# Reading an Antibody Interface, One Replacement at a Time

How does an antibody hold a surface that is both acidic and aromatic? The target here is a MORN repeat variant from Dokdonia pacifica, perhaps one domain of the full protein. Its site mixes acidic side chains (Glu7, Glu10, Glu36, Glu49, Asp70, Glu87) with rings and greasy patches (Ile6, Phe13, Tyr21, Tyr23, Tyr73, Tyr85). A binder must answer the charge without losing the packing.

All structures and outcomes below are computed, not measured, so whether any design really binds is unknown.

Target sequence: MERVNIEKLEGSFLDGGGEKYVYFYNGKPFTGIAVEYYYEVGNLVFGEEEYHNGYQDGWIRYYHRNGQLDTEYKNINNQTVPGTYKEYDENGVLIHGM

Starting antibody, VH then VL: VH: QVQLQESGPGLVAPSQSLSITCTVSGFSLTNSWINWVRQPPGKGLEWLGMIRNVGIIFYNSALKSRLSISKDNSKSQVFLKMNSLHTDDTARYYCARNKIFGMKYWGQGTTVTVSS VL: DIVLTQSPASLSASVGETVTITCRASGNLNDLLAWYQQKQGKSPQLLVYYTNGLADGVPSRFSGSGSGTQYSLKINSLQPDDFGSYYCQHSDSPRTFGGGTKLEIK

Backbone model:
């Protein structure tokens, strides 16, 4: 699956500026993983968001600075799937889950 | 240490614009969502808008026509502008950082009074 | 847009009592509901996120619960430091605060 720095994506709002939007990459609806990086370390992943045809569809993950999973949840068509939210500490221990 | 501090004009005349700057430290704006919230004297909290790490902006729908949010990542600053001020816009204005589903870090707020 | 209605608007209680504050939404929040505490003259502080996740440093006598359109904040064994105002908030689009609940010492 193609990985693209999220800052290179172009967003289009579906509801007049709400949080429902479609991402484009090179003029096409994005399918792949939008990647966010920590500011001070260009190759250290902060977050990953899965997209299909421009919509969030799949897993959303954020990471601690040591590379351990911080938070994950699943979206379908930009909507959070109940019961998929998990949060972990820097040692990988589950600290919150729905 | 995560810190946010608001800086605003204090007193502004009706029909003018206000501009408030939120200066942050201890984190990068490229990794954060910054919210604007206001509180009129003796009243509750009102969410104004948010700018995401990648520059996508969401506004309170009732205020959208008068609001503008922007940022400068290199200066660690987020900006709120509100046009066409009314006396009802008198409030304490906050910026706040959230990690996804809650605003964990708040500035101290800055009071803006809209009066002749 | 989603409207959040908090009840009660104000509440008097004694130290050591247990209180519950409710937040009713005009539409399904999908558990994306947060609670904030604001003491007189201070900035709001996050207590609970995602319905029942306690923010760092929040005592376990605070608890959140709910689903769909009905959510609650429970405070067991009230301490003097717990008096102040409490706000619920939808933590997704649209981001809306409830009207607040003022908790006063009896």
């Amino acid at each position: 699956m193609e990985r693209v720095n999220i800052e290179k994506l172009e967003g289009s709002f579906l509801d007049g500026g709400g949080e429902k939007y479609v991402y484009f990459y090179n003029g096409k609806p994005f399918t792949g993983i939008a990647v966010e990086y920590y500011y001070e370390v260009g190759n250290l992943v902060f977050g990953e968001e899965e997209y299909h045809n421009g919509y969030q569809d799949g897993w959303i993950r954020y990471y601690h600075r040591n590379g351990q999973l911080d938070t994950e949840y699943k979206n379908i068509n930009n909507q959070t799937v109940p019961g998929t939210y998990k949060e972990y500490d820097e040692n990988g221990v589950l600290i919150h889950g729905m | 240490q995560v810190q946010l501090q608001e800086s605003g004009p204090g007193l502004v005349a009706p029909s003018q614009s206000l501009s408030i700057t939120c200066t942050v430290s201890g984190f990068s704006l490229t990794n954060s969502w910054i919210n604007w919230v206001r509180q009129p004297p003796g009243k509750g909290l009102e969410w104004l808008g948010m700018i995401r790490n990648v520059g996508i902006i969401f506004y309170n729908s009732a205020l959208k026509s008068r609001l503008s949010i922007s940022k400068d990542n290199s200066k660690s600053q987020v900006f709120l502008k509100m046009n066409s001020l009314h006396t009802d816009d008198t409030a304490r204005y906050y910026c706040a950082r959230n990690k996804i589903f809650g605003m964990k870090y708040w500035g101290q707020g800055t009071t803006v009074t809209v009066s002749s | 847009d989603i409207v959040l209605t908090q009840s009660p608007a104000s509440l008097s209680a004694s130290v050591g009592e247990t209180v519950t504050i409710t937040c009713r939404a005009s539409g399904n929040l999908n558990d994306l509901l947060a609670w904030y505490q604001q003491k007189q003259g201070k900035s709001p502080q996050l207590l609970v996120y995602y319905t029942n996740g306690l923010a760092d440093g929040v005592p376990s006598r605070f608890s959140g619960s709910g689903s769909g359109t009905q959510y609650s904040l429970k405070i067991n064994s009230l301490q003097p430091d717990d008096f102040g105002s409490y706000y619920c908030q939808h933590s997704d689009s649209p981001r809306t605060f409830g009207g607040g609940t003022k908790l006063e010492i009896k």

Residues are numbered sequentially along each chain. Each trial is compared with the baseline, the best design so far.

## VH Arg52Tyr

What happens if Tyr replaces VH Arg52, in CDR-H2? The arginine hydrogen-bonds to target Tyr21 and forms a salt bridge with target Glu49.

The variant ranks lower, and the baseline stays. The model finds no reliable pose, so new contacts cannot be read. A likely reason is charge: tyrosine is neutral and cannot replace the salt bridge.

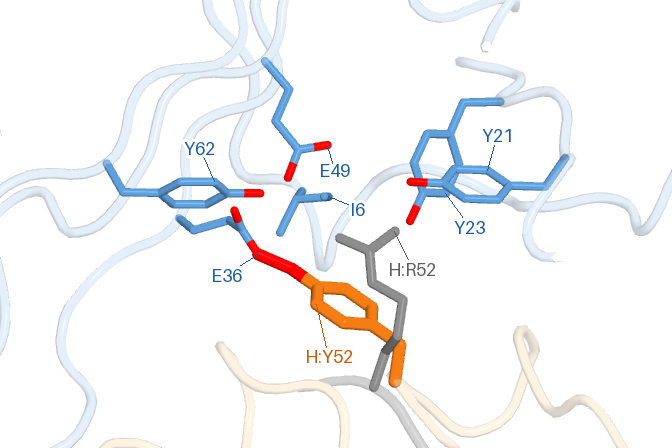
VH Arg52Tyr, with the old side chain in gray, the new one in orange and target residues, including Tyr21 and Glu49, in blue. These views use one predicted model apiece and draw its polar contacts as dashes; the text goes by what most predictions agree on, which may be fewer bonds.

## VH Gly55Lys

Can a long, positively charged side chain serve at VH position 55, in CDR-H2, where glycine makes no lasting contact with the target?

This replacement ranks far higher and joins the baseline. Yet Lys55 itself shows no stable contact either. Nearby, VH Thr30 now packs against target Tyr39, VH Asn31 hydrogen-bonds to that residue's backbone, and VL Arg95 packs against target Glu19. A positive charge near an acidic surface may help, but the contacts do not explain so large a gain.

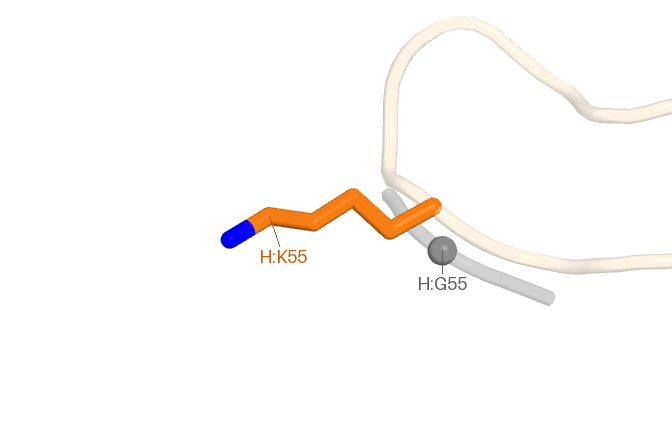
VH Gly55Lys, with no target residue close enough to be drawn.

## VH Phe101Asn

Does VH position 101, in CDR-H3, need its ring? Phe101 packs against target Tyr73 and Tyr85, and asparagine takes its place.

The replacement is predicted to be very harmful, so Phe101 stays. No trustworthy pose emerges for the variant. Asparagine is smaller and polar, and probably cannot replace the aromatic packing.

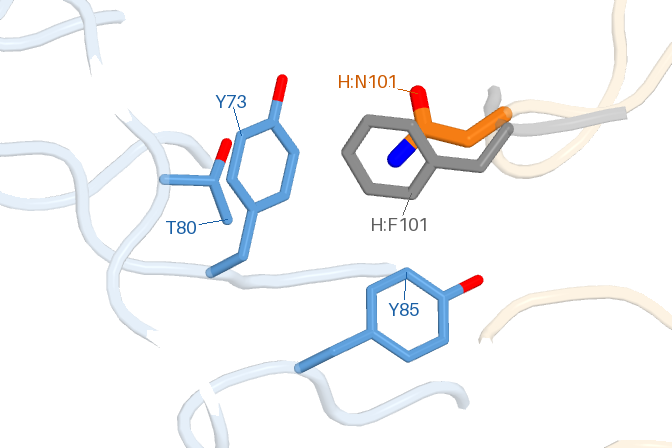
VH Phe101Asn laid onto the earlier design's pose, near target Tyr73, Thr80 and Tyr85.

## VH Gly102Arg

What might arginine do next door, at VH position 102? The glycine there has no lasting target contact, while nearby VH Lys99 forms a salt bridge with target Glu87.

The variant ranks far higher and becomes the baseline. Arg102 now forms a salt bridge with Glu87, and Lys99 gives up its own. The likely benefit is a positive charge well matched to this acidic residue, though one salt bridge partly replaces another.

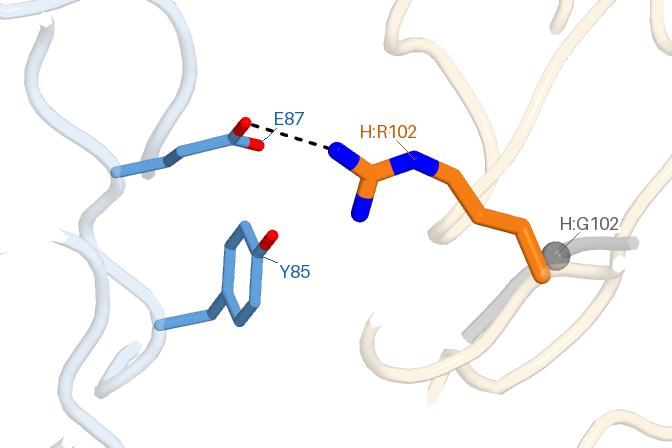
VH Gly102Arg, with target Tyr85 and Glu87.

## VH Arg52Tyr, on the new baseline

Does the first replacement fare differently now that Lys55 and Arg102 are in place? VH Arg52 currently forms salt bridges with both target Glu36 and Glu49.

It is again expected to reduce affinity, and arginine is kept. This time a pose is visible: Tyr52 hydrogen-bonds to Glu36 and packs against it. Lys55 loses a hydrogen bond to the backbone of target Glu7, and VH Ile56 loses its packing on target Tyr23. One hydrogen bond probably does not repay two lost salt bridges.

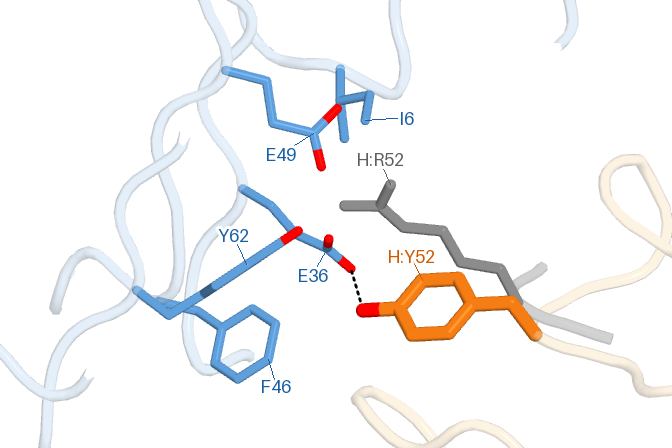
VH Arg52Tyr on the later baseline, with target residues including Glu36 and Glu49.

## VH Phe58Tyr + VL Ser93Phe

What if one ring gains a hydroxyl while another ring is added? VH Phe58, in CDR-H2, packs against target Glu19 and Tyr21; VL Ser93, in CDR-L3, packs against Glu19.

The pair ranks higher, and both replacements carry forward. Tyr58 keeps Tyr21 and adds a hydrogen bond to target Tyr23, whereas Phe93 only grazes Glu19. VH Arg52 and Lys55 gain packing on target Ile6 and Leu9, but VL Arg95 loses its salt bridge with Glu19. Tyrosine's mix of ring and hydroxyl may suit this spot, though the trial cannot divide the credit.

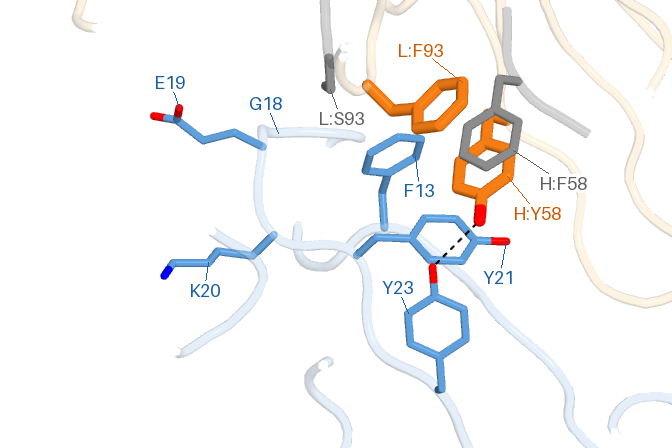
VH Phe58Tyr and VL Ser93Phe, with target residues including Glu19, Tyr21 and Tyr23.

## VH Ile100Thr

How much does the greasy side chain of VH Ile100, in CDR-H3, matter? It packs against target Tyr62, Thr71 and Tyr73, and threonine is smaller and more polar.

The replacement is predicted to be harmless, ranking about level with the baseline, which keeps Ile100. Thr100 makes only light contact with Thr71, Tyr73 and Tyr85. The lost packing apparently counts for little here.

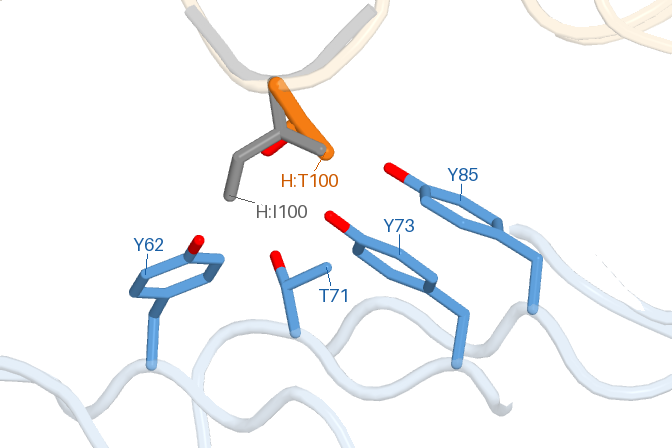
VH Ile100Thr, with target Tyr62, Thr71, Tyr73 and Tyr85.

## VH Arg52Asn + VL Tyr50Ile + VL Asn52Trp

Can new bulk in CDR-L2 accompany a shorter, neutral residue at VH position 52? Arg52 packs against target Ile6 and forms salt bridges with Glu36 and Glu49. VL Tyr50 packs against target Tyr85 and Met98; VL Asn52 lightly touches Met98.

This variant ranks far lower, and none of it is kept. The whole pose shifts. VL Ile50 and Trp52 do find packing, notably on target His96, but VH Asn52 only skims Tyr23. Losing arginine's charge is a plausible cause, though three replacements came together.

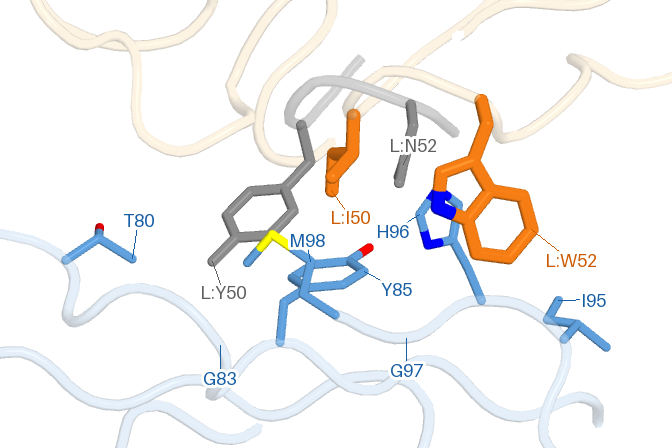
VL Tyr50Ile and VL Asn52Trp, with target residues including Tyr85, His96 and Met98.

## VL Pro94Ser

Does VL Pro94, in CDR-L3, do much with its slight contact to target Gly18, or will serine serve?

The two rank about the same, and proline stays in the baseline. Ser94 has no stable target contact, while VL Asn52 gains a hydrogen bond to target His96 and VL Phe93 packs on target Asn78. There was probably little contact to lose.

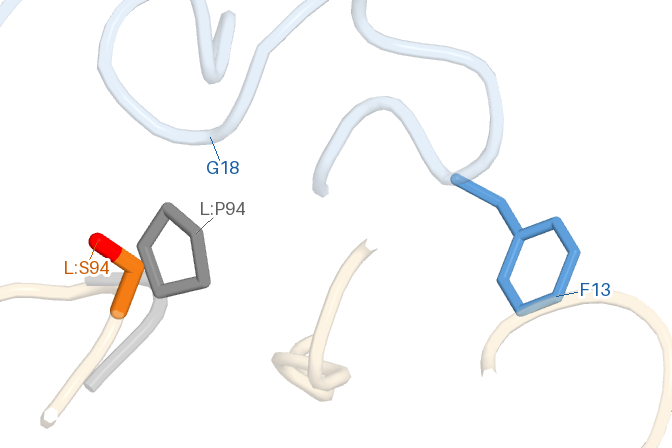
VL Pro94Ser, with target Phe13 and Gly18.

## VH Arg52Asn + VL Thr51Leu

What if asparagine returns to VH position 52, now with VL Thr51Leu? Arg52 still packs on target Ile6 and bridges Glu36 and Glu49; VL Thr51, in CDR-L2, packs on target Met98.

The pair is expected to reduce affinity greatly, and the baseline is unchanged. Neither new side chain holds a stable contact. VH Asn53 picks up a hydrogen bond to Glu36, but Lys55 loses contacts with target Leu9, Glu10 and Gly11. Missing positive charge again fits the result, without proving which replacement is responsible.

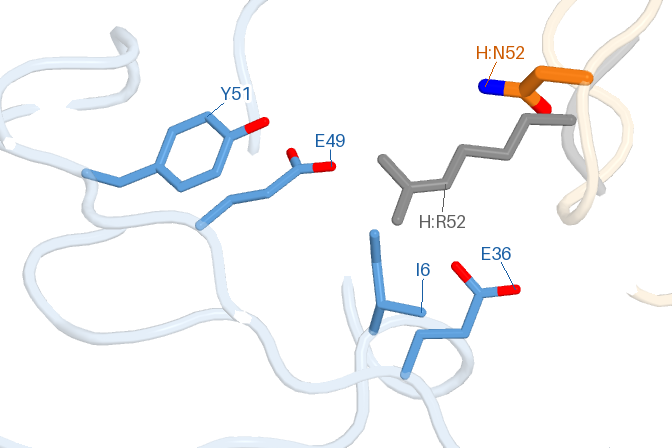
VH Arg52Asn, with target Ile6, Glu36, Glu49 and Tyr51.

## VH Tyr58Ser

Is the hydroxyl enough at VH position 58, without the ring? Tyr58 packs against target Tyr21 and hydrogen-bonds to Tyr23; serine keeps a hydroxyl on a far smaller side chain.

The variant ranks lower, and Tyr58 remains. Ser58 merely brushes target Gly18. Lys55 and Arg102 gain hydrogen bonds, but packing by Arg52 on Ile6 and by Lys55 on Leu9 and Glu10 disappears. Serine is probably too small to fill the ring's place.

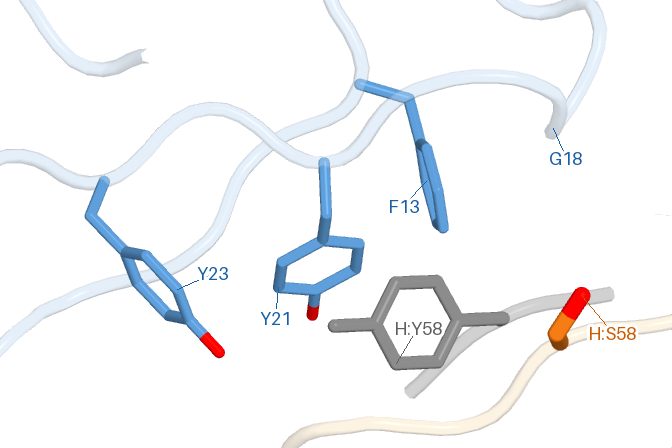
VH Tyr58Ser, with target Phe13, Gly18, Tyr21 and Tyr23.

## VH Asn53Thr + VH Tyr58Phe + VH Ile100Thr

What do three VH replacements do together? Asn53, in CDR-H2, grazes target Ile6; Tyr58 packs on Tyr21 and hydrogen-bonds to Tyr23; Ile100 packs on Tyr62, Thr71 and Tyr73.

The trio is predicted to be helpful, and all three enter the baseline. Thr53 packs on target Glu7, Phe58 packs on Phe13 and Tyr21, and Thr100 has only light contacts. Since Ile100Thr alone changed little, the gain may come from the other two or from the combination. Phe58's nonpolar ring does suit its aromatic neighbors.

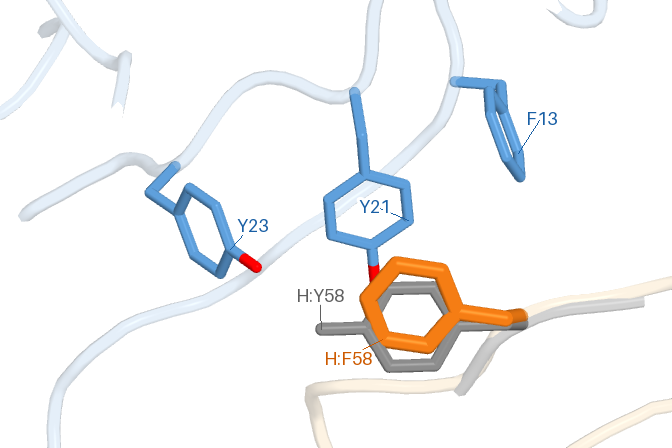
VH Tyr58Phe, with target Phe13, Tyr21 and Tyr23.

## VL Leu32His

Could a polar ring improve on VL Leu32, in CDR-L1, which packs against target Thr80?

It ranks lower, so leucine stays. His32 keeps that packing and even adds a hydrogen bond to Thr80. Elsewhere, VH Phe58 loses target Phe13 and VL Asn30 loses Pro82. Leucine's nonpolar character may matter, but the contacts give no clear explanation.

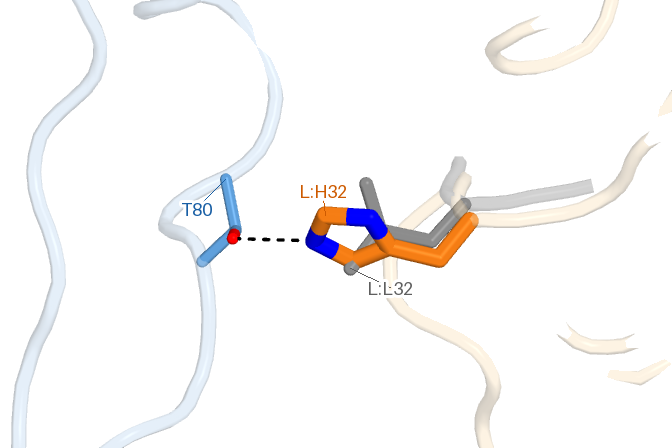
VL Leu32His, with target Thr80.

## VL Asn30Ile + VL Asn52Leu

Can two polar VL residues become greasy? Asn30, in CDR-L1, hydrogen-bonds to target Gln79 and packs on Pro82; Asn52, in CDR-L2, hydrogen-bonds to His96.

Together they are predicted to be harmless, with no clear change in rank, and neither is adopted. Ile30 packs on Gln79 and Pro82, and Leu52 packs on Met98. New nonpolar packing may offset the lost hydrogen bonds.

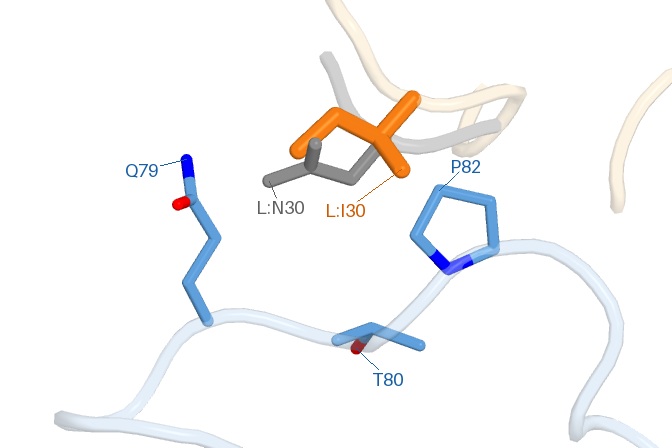
VL Asn30Ile, with target Gln79, Thr80 and Pro82.

## VH Tyr59Phe

Does the hydroxyl of VH Tyr59, in CDR-H2, matter when the residue only lightly meets target Phe13?

Rank is essentially unchanged, and tyrosine stays. Phe59 makes no lasting target contact. With so little at stake in the interface, a near-neutral result is unsurprising.

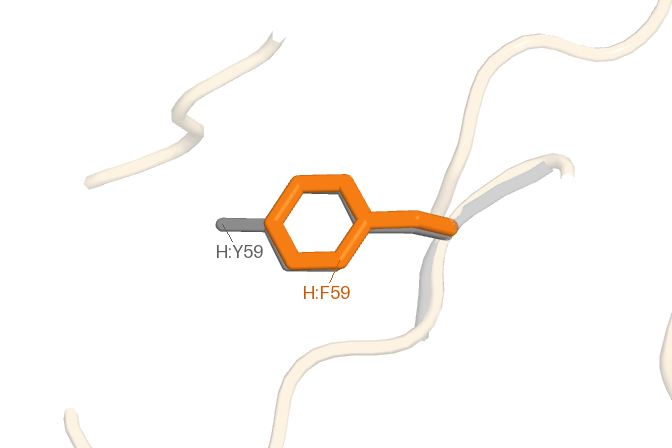
VH Tyr59Phe, with no target residue close enough to be drawn.

## VH Lys55Gly + VH Ile56Leu + VH Arg102Gly

What if both added charges are removed and Ile56 changes shape? Lys55 packs on target Leu9 and Glu10 and shares a backbone hydrogen bond with Gly11. Ile56 packs on Ile6, Leu9, Tyr21 and Tyr23, and Arg102 bridges Glu87.

The variant ranks lower, and the baseline holds. Gly55 keeps only the backbone bond, Leu56 swaps Tyr21 for Glu10, and Gly102 touches nothing lastingly. Losing two positive charges is a plausible cause, but Ile56Leu is not isolated.

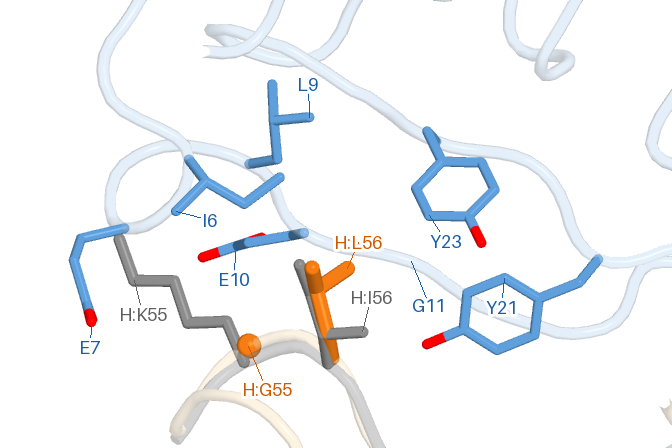
VH Lys55Gly and VH Ile56Leu, with target residues including Leu9, Glu10, Gly11 and Tyr21.

## The final design

The last baseline is the overall best, and ranks far higher than the start. It carries VH Asn53Thr, Gly55Lys, Ile100Thr and Gly102Arg with VL Ser93Phe; VH position 58 is phenylalanine again, as at the start.

Final antibody, VH then VL: VH: QVQLQESGPGLVAPSQSLSITCTVSGFSLTNSWINWVRQPPGKGLEWLGMIRTVKIIFYNSALKSRLSISKDNSKSQVFLKMNSLHTDDTARYYCARNKTFRMKYWGQGTTVTVSS VL: DIVLTQSPASLSASVGETVTITCRASGNLNDLLAWYQQKQGKSPQLLVYYTNGLADGVPSRFSGSGSGTQYSLKINSLQPDDFGSYYCQHSDFPRTFGGGTKLEIK

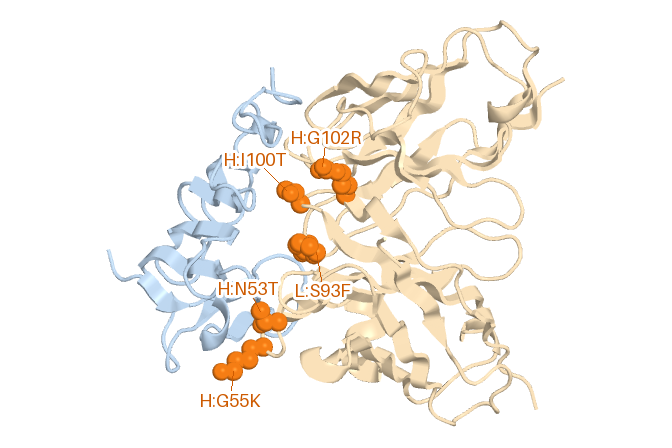
The whole final complex, with the target pale blue, the binder pale orange and side chains that differ from the start as orange spheres.

## What this target wants from a binder

The predictions favor positive charge in VH facing the acidic patches. Arginine at position 52 answers Glu36 and Glu49: tyrosine ranks lower twice, and asparagine appears only in variants that rank far lower. Lysine at 55 and arginine at 102 each bring a large predicted gain, though only the arginine's contact with Glu87 offers a ready explanation.

They also favor rings in VH: phenylalanine at 101, against Tyr73 and Tyr85, and an aromatic residue at 58, against Tyr21. Tyrosine and phenylalanine both appear at 58 in improved combinations, while serine ranks lower.

Other positions are more forgiving. VH 59 and 100 and VL 94 tolerate the single replacements tried, and VL 30 and 52 tolerate a joint switch to nonpolar residues. At VL 32, leucine is preferred to histidine. The separate contributions of VH Thr53 and VL Phe93 remain unknown.

What to avoid, then, is neutralizing Arg52 or trading the rings at 58 and 101 for small polar side chains. Adding negative charge beside the target's glutamates would also be a poor bet on general grounds, though no trial here tests it.